Minibinder variants against a HEAT repeat protein

The target is a HEAT repeat domain-containing protein from Microbacteriaceae.

Target sequence: MSCIRFNTKAQRDAMREDAAVLAAGDQAVLHLSPPVTESKITRLRLLAAHERASIRQTVASNLHAPHDLLESLAADPDAGVRGEVAKNPTSEPSLVERLSRDRDARVRCWAVLNPVLSPERVRELEGDRDAQVRRLAGWRIGAEQPA

Starting binder: SLKEKIKDDGEKVKRYLQSKKLFKIFKKLASLVIKKFKKGELDLEDIIFETKKLVKKYYPEASSFVKGLLVRMIMILLRQLIKILIKDEKERKQ

Backbone model:
């Protein structure tokens, strides 16, 4: 029977460091991404004004979207677009807090699951008018308790 | 032990997910994460892809929105598992 072979210790340590970076969440992913160009930002600004909500959703989900653009998309008439802003890991904590008060429960659900939303706000959402928002808030509080 | 930490977290996940179906998905993914971690091949994008695939398989009638929520919830718990694996590995090597 053939022996099981493992990567060298150095290779395993390097891969574990990469896994630790990935496990730190979406902020670590942004650190590893190449810098965005001015032409890409100009294109994002153009697409953010597109009449089709599905295209504006693509902009709202982009990890390189400028923060002022995410701010304006947080006020978008389409709940799907606002939901993508609430879901976006690069959205500022104050923006996600605002979206945790969104009129549409689906947007509030995404805000509850965004790590930048403060624990205090998540606890308030246990009293939300929507049952799904309440369940997700309670779940997140329990899932993040120390062992 | 690592096995006990995974078991304890598994019971917590089972309670919070309140669904045998979701717990089954998590168990499959946890096993995959542990296997890839030990091989030094763990890639978060691959785990996200597999999570989406399993959620789609087990919840084919669910809306895109519900599937997305389930994926995000599972990934939060899997990231906690990865942190535990990293901590346990460092302690064993010290």
């Amino acid at each position: 029977m053939s022996c099981i072979r493992f990567n060298t210790k150095a290779q395993r340590d390097a891969m574990r460091e990469d896994a630790a970076v990935l496990a730190a969440g979406d902020q670590a992913v942004l650190h590893l991404s190449p810098p965005v160009t001015e032409s890409k930002i100009t294109r994002l600004r153009l697409l953010a004004a597109h009449e089709r909500a599905s295209i504006r959703q693509t902009v709202a989900s982009n990890l390189h979207a400028p923060h002022d653009l995410l701010e304006s998309l947080a006020a978008d008439p389409d709940a799907g677009v606002r939901g993508e802003v609430a879901k976006n890991p690069t959205s500022e904590p104050s923006l996600v807090e605002r979206l945790s008060r969104d009129r549409d429960a689906r947007v509030r659900c995404w805000a509850v699951l965004n790590p930048v939303l403060s624990p205090e706000r998540v606890r308030e959402l246990e009293g939300d008018r929507d049952a799904q928002v309440r369940r997700l808030a309670g779940w997140r509080i329990g899932a993040e308790q120390p062992a | 032990s690592l096995k006990e930490k995974i078991k304890d977290d598994g019971e917590k996940v089972k309670r919070y997910l309140q669904s045998k179906k979701l717990f089954k998905i998590f168990k499959k993914l946890a096993s995959l994460v542990i296997k890839k971690f030990k091989k030094g091949e763990l890639d978060l994008e691959d785990i996200i892809f597999e999570t989406k695939k399993l959620v789609k398989k087990y919840y084919p009638e669910a809306s895109s929105f519900v599937k997305g929520l389930l994926v995000r919830m599972i990934m939060i718990l899997l990231r906690q598992l990865i942190k535990i694996l990293i901590k346990d590995e460092k302690e064993r090597k010290q």

All structures and outcomes described here are computed predictions, not laboratory measurements.

1. Problem: True or false: the binder's G68I variant binds less tightly than the starting design. Solution: True, it is predicted to bind less tightly. Binder Gly68, in helix 4, only grazes target Trp110, and with isoleucine there is no reliable bound arrangement. A branched side chain may keep the helix from approaching closely.

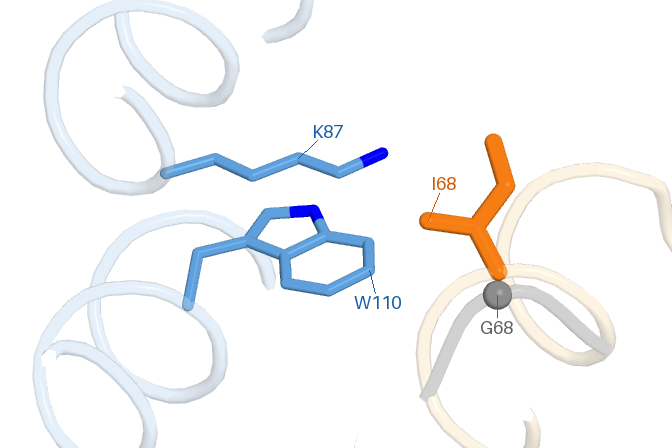
G68I laid onto the earlier pose, with the old residue gray, the new one orange, and target Lys87 and Trp110 blue. In every panel, a dashed line is a polar contact in that particular model; the text goes by what most predictions agree on, which may be fewer bonds.

2. Problem: Is there any binding benefit from M73D? Solution: None; it is a predicted liability. Met73, in binder helix 4, rests against target Leu113, Leu136 and Trp139, whereas the aspartate variant cannot be placed with confidence. A short, charged side chain probably fits this hydrophobic patch poorly.

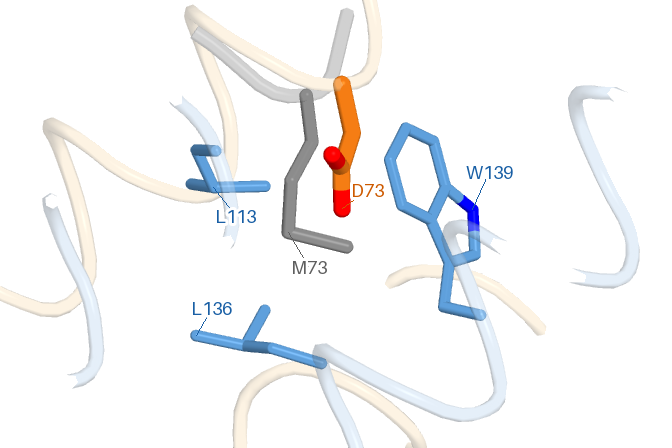
M73D laid onto the earlier pose, with target Leu113, Leu136 and Trp139.

3. Problem: Does F65Q improve complementarity with the target? Solution: No, modelled binding worsens. Phe65, in binder helix 4, lies against target Arg106, Cys109 and Trp110. Glutamine leaves the docking uncertain, perhaps because a flexible amide cannot reproduce the fit of a flat, nonpolar ring.

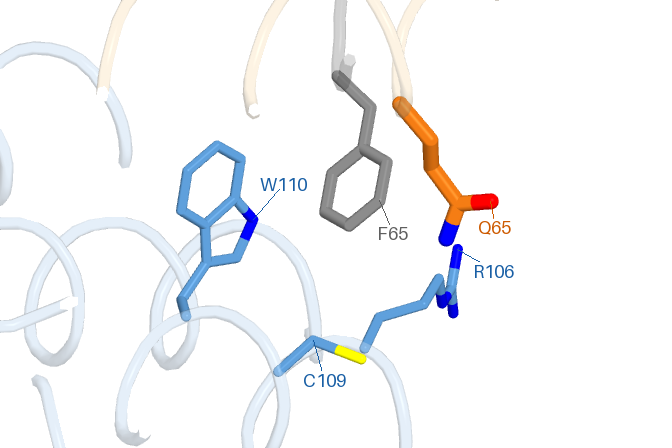
F65Q with target Arg106, Cys109 and Trp110.

4. Problem: True or false: I86Y loosens the binder's hold. Solution: True, weaker binding is expected. Ile86, late in binder helix 4, makes no lasting target contact, and the tyrosine variant has no dependable placement. The contacts do not explain this loss.

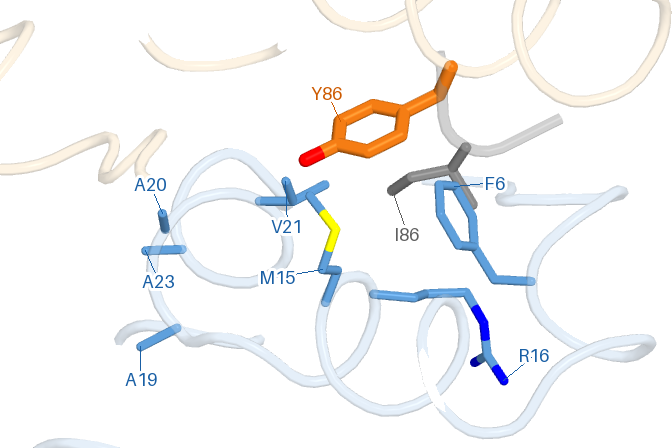
I86Y with target residues including Phe6, Met15, Arg16 and Ala19.

5. Problem: Does I47V bring any binding benefit? Solution: Yes, a predicted benefit, and this variant becomes the current lead. Neither side chain at this site in binder helix 3 steadily touches the target, but the binder shifts and its Leu77 gains contact with target Ala143. The smaller valine may act indirectly, by adjusting how the helices sit together.

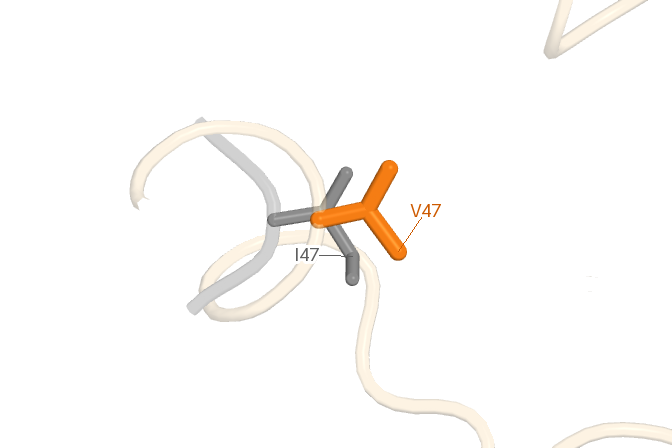
I47V, with no target residue near enough to draw.

6. Problem: Does adding I48K improve the fit to the target? Solution: Yes, computed binding improves, so the current lead now carries I47V and I48K. Binder position 48, also in helix 3, has no steady target contact before or after. As the pose shifts, binder Arg72 gains packing against target Trp110, while binder Tyr16 loses its packing against target Gly142. The benefit is presumably indirect.

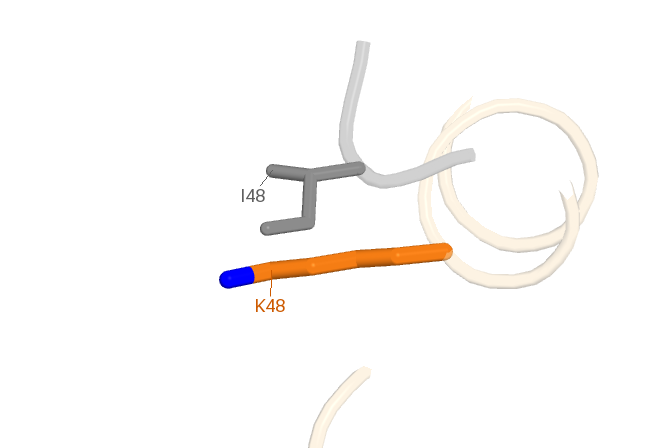
I48K, with no target residue near enough to draw.

7. Problem: True or false: the L69W variant binds less tightly than the current lead. Solution: True, predicted binding is far weaker. Leu69, in binder helix 4, nestles among target Cys109, Trp110, Leu113 and Leu136. With tryptophan no convincing complex forms, which suggests that this hydrophobic site cannot take a bulky ring.

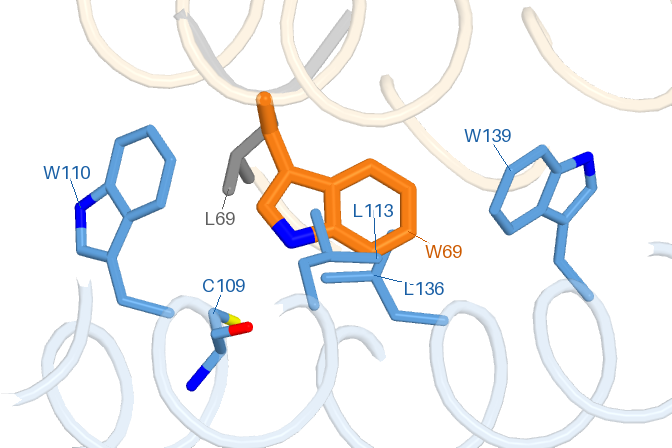
L69W laid onto the earlier pose, with target Cys109, Trp110, Leu113, Leu136 and Trp139.

8. Problem: Is anything gained from G68D? Solution: No, it is a predicted liability. Where binder Gly68 merely brushes target Trp110, aspartate presses against that residue and forms a salt bridge with target Lys87. However, the binder shifts and its Leu69 loses contact with target Cys109. Making room for a side chain seems to cost more than the new charge pair returns.

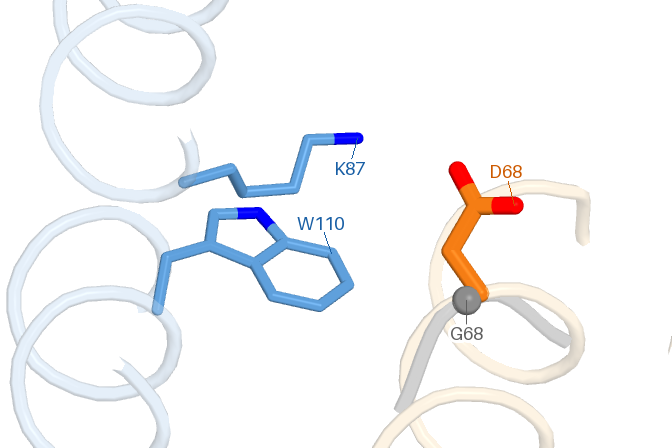
G68D with target Lys87 and Trp110, the old binder laid onto the new pose.

9. Problem: Does F65Y make the surfaces more complementary? Solution: No, modelled binding worsens sharply. The contacts of binder Phe65 with target Arg106, Cys109 and Trp110 give way to an uncertain placement. Tyrosine adds only a hydroxyl, so the site may lack the room or the hydrogen-bond partner that this group needs.

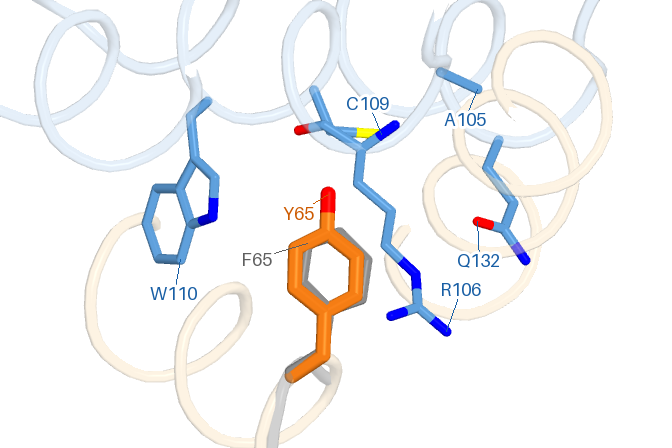
F65Y laid onto the earlier pose, with target Ala105, Arg106, Cys109, Trp110 and Gln132.

10. Problem: True or false: L69F weakens binding relative to the current lead. Solution: True, and the predicted loss is large. Binder Leu69 fits against target Cys109, Trp110, Leu113 and Leu136, but phenylalanine yields no trustworthy pose. Both residues are hydrophobic, so size and shape are the likely difference.

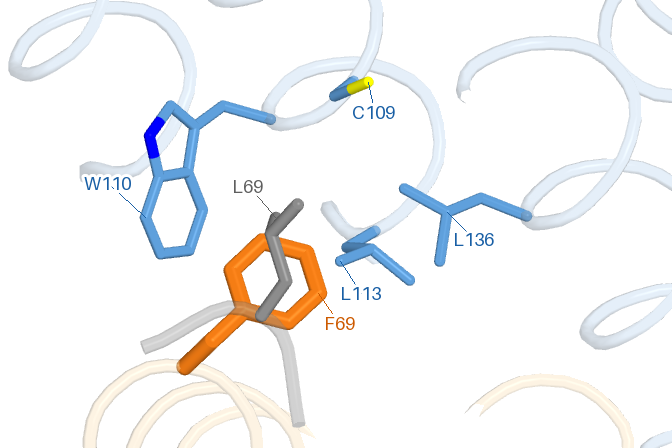
L69F with target Cys109, Trp110, Leu113 and Leu136.

11. Problem: Is there any benefit from L77F? Solution: None; it is computed to be a severe liability. Leu77, in binder helix 4, touches target Trp139 and Ala143, while the variant does not dock reliably. The larger, stiffer ring may crowd this stretch of target helix.

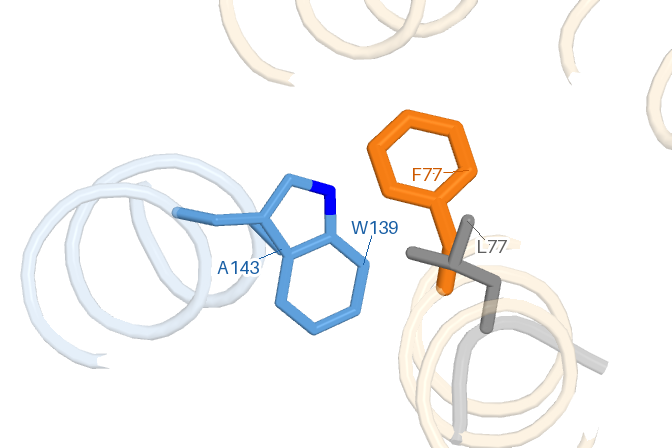
L77F with target Trp139 and Ala143.

12. Problem: Does G68R improve the interface? Solution: No, expected binding is much worse. Binder Gly68 makes only glancing contact with target Trp110, and arginine leaves the bound arrangement unresolved. Crowding is again plausible, perhaps compounded by repulsion from target Lys87.

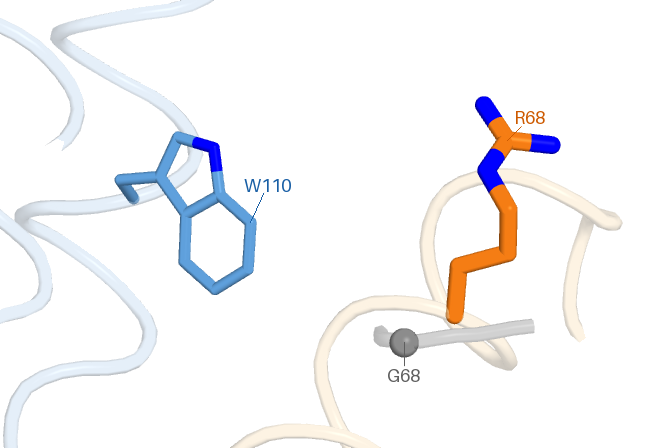
G68R with target Trp110.

13. Problem: True or false: the M73Y variant holds the target less tightly than the current lead. Solution: True, far less tightly in the prediction. Binder Met73 spans target Leu113, Leu136 and Trp139, whereas tyrosine gives no credible docking. Flexible, nonpolar methionine probably moulds itself to this patch as a rigid ring with a polar tip cannot.

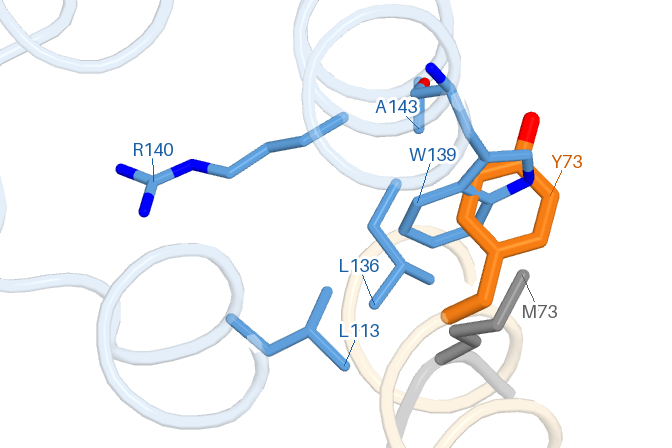
M73Y laid onto the earlier pose, with target Leu113, Leu136, Trp139, Arg140 and Ala143.

14. Problem: Does binding benefit from K57E? Solution: Neither benefit nor harm is predicted, and the replacement is not kept. At this site in binder helix 3, neither lysine nor glutamate steadily engages the target. That may be why reversing the charge matters little, although the modelled pose is different.

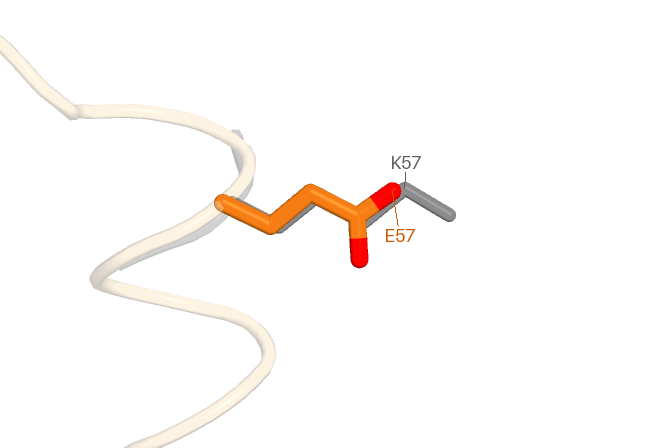
K57E, the old binder laid onto the new pose, with no target residue near enough to draw.

15. Problem: Does R72E improve complementarity at the interface? Solution: Yes, predicted binding improves, and R72E joins the current lead. Arg72, in binder helix 4, hydrogen-bonds to the backbone of target Lys87 and Leu113 and leans on target Trp110 and Leu113. Glutamate keeps that packing without the hydrogen bonds. The pose shifts, bringing binder Ile76 against target Arg140 and binder Arg79 against target Pro115, while binder Leu69 leaves target Cys109. A shorter, negative side chain may suit the neighbourhood of target Lys87, though no salt bridge appears.

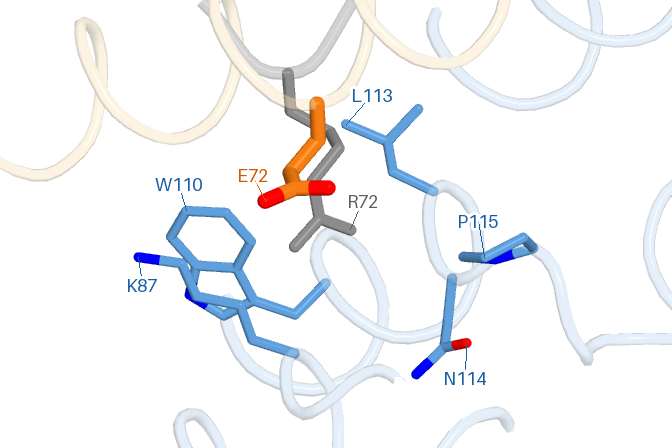
R72E with target Lys87, Trp110, Leu113, Asn114 and Pro115.

16. Problem: True or false: G68V lowers affinity relative to the current lead. Solution: True, computed affinity falls greatly. Binder Gly68 just skims target Trp110, and the valine variant has no well-defined placement. Even a small branched side chain appears to obstruct the close approach that glycine allows.

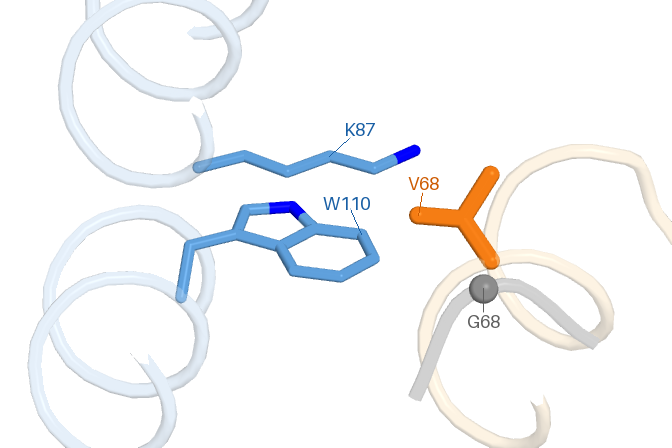
G68V laid onto the earlier pose, with target Lys87 and Trp110.

17. Problem: Is there any binding benefit from Y16L? Solution: Yes, a large predicted benefit, and the replacement is kept. In the current lead, Tyr16 of binder helix 1 has no persistent target contact. Leucine settles against target Trp139, Gly142 and Ala143, with a backbone hydrogen bond to Trp139. In the shifted pose, binder Lys12 hydrogen-bonds to the backbone of target Ala143 and Gln145 and touches target Ala147. The salt bridge from binder Asp9 to target Arg106 is lost, as are the contacts of binder Leu17 with target Trp139 and binder Met73 with target Leu136. The more compact leucine probably seats helix 1 well enough to outweigh these losses.

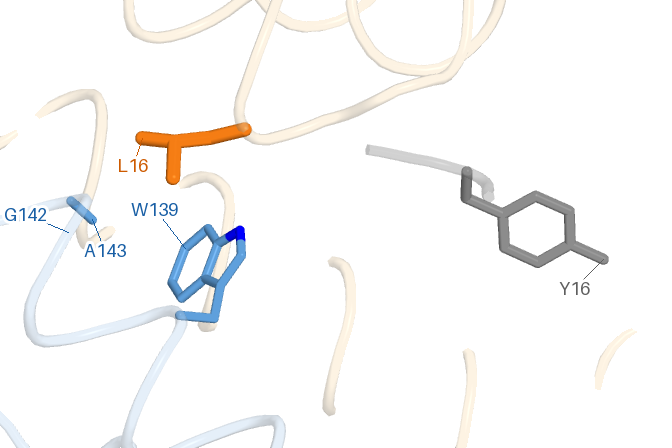
Y16L with target Trp139, Gly142 and Ala143, the old binder laid onto the new pose.

18. Problem: Does F65I give a better fit to the target? Solution: No, modelled binding is far worse. Binder Phe65 now rests on target Arg106 and Trp110, and isoleucine leaves the complex poorly defined. Hydrophobicity alone seems insufficient here without the ring's flat face.

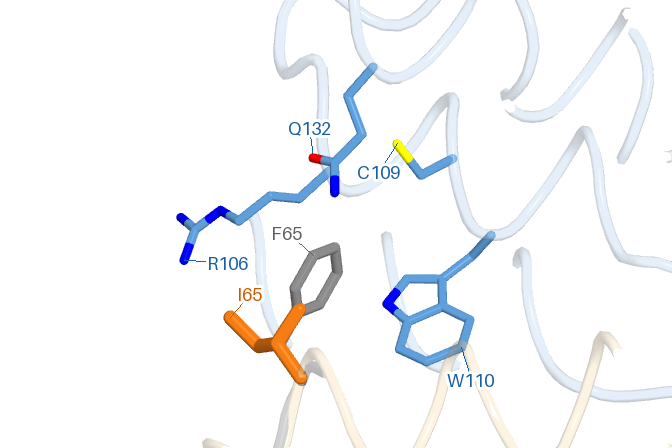
F65I laid onto the earlier pose, with target Arg106, Cys109, Trp110 and Gln132.

The best design overall combines I47V, I48K, R72E and Y16L. It has a confidently modelled interface and is predicted to bind far better than the starting design.

Final binder: SLKEKIKDDGEKVKRLLQSKKLFKIFKKLASLVIKKFKKGELDLEDVKFETKKLVKKYYPEASSFVKGLLVEMIMILLRQLIKILIKDEKERKQ

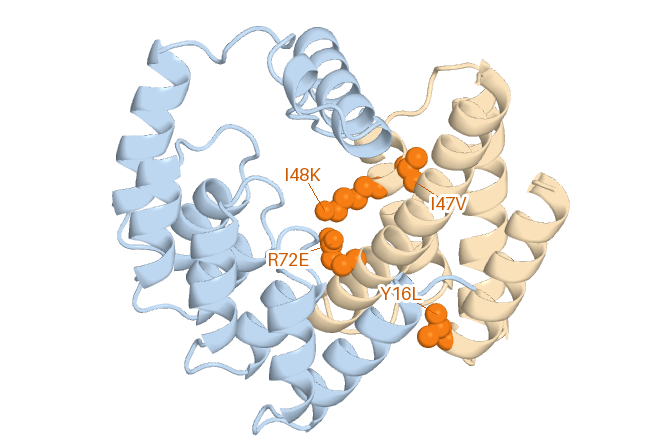
The final complex, with the target pale blue, the binder pale orange, and side chains that differ from the start as orange spheres.

The predictions favor a binder whose helix 4 lays closely fitted nonpolar side chains across target Trp110, Leu113 and Trp139. Binder Phe65 supplies a plain aromatic ring, Leu69, Ile76 and Leu77 supply aliphatic packing, and Met73 supplies flexible reach. Glycine is preferred at binder position 68, and glutamate over arginine at 72. Further along, binder Arg79 and Gln80 meet target Pro115 and Glu144, respectively.

On binder helix 1, the predictions favor leucine at position 16 against target Trp139, Gly142 and Ala143, with binder Lys12 bonding to the backbone near the target's C-terminus. Binder Val47 and Lys48 appear to help indirectly. The binder replacements to avoid are added side chains at 68, even one that makes a salt bridge; aromatic rings at 69, 73 or 77; aspartate at 73; tyrosine at 86; and glutamine, tyrosine or isoleucine in place of Phe65.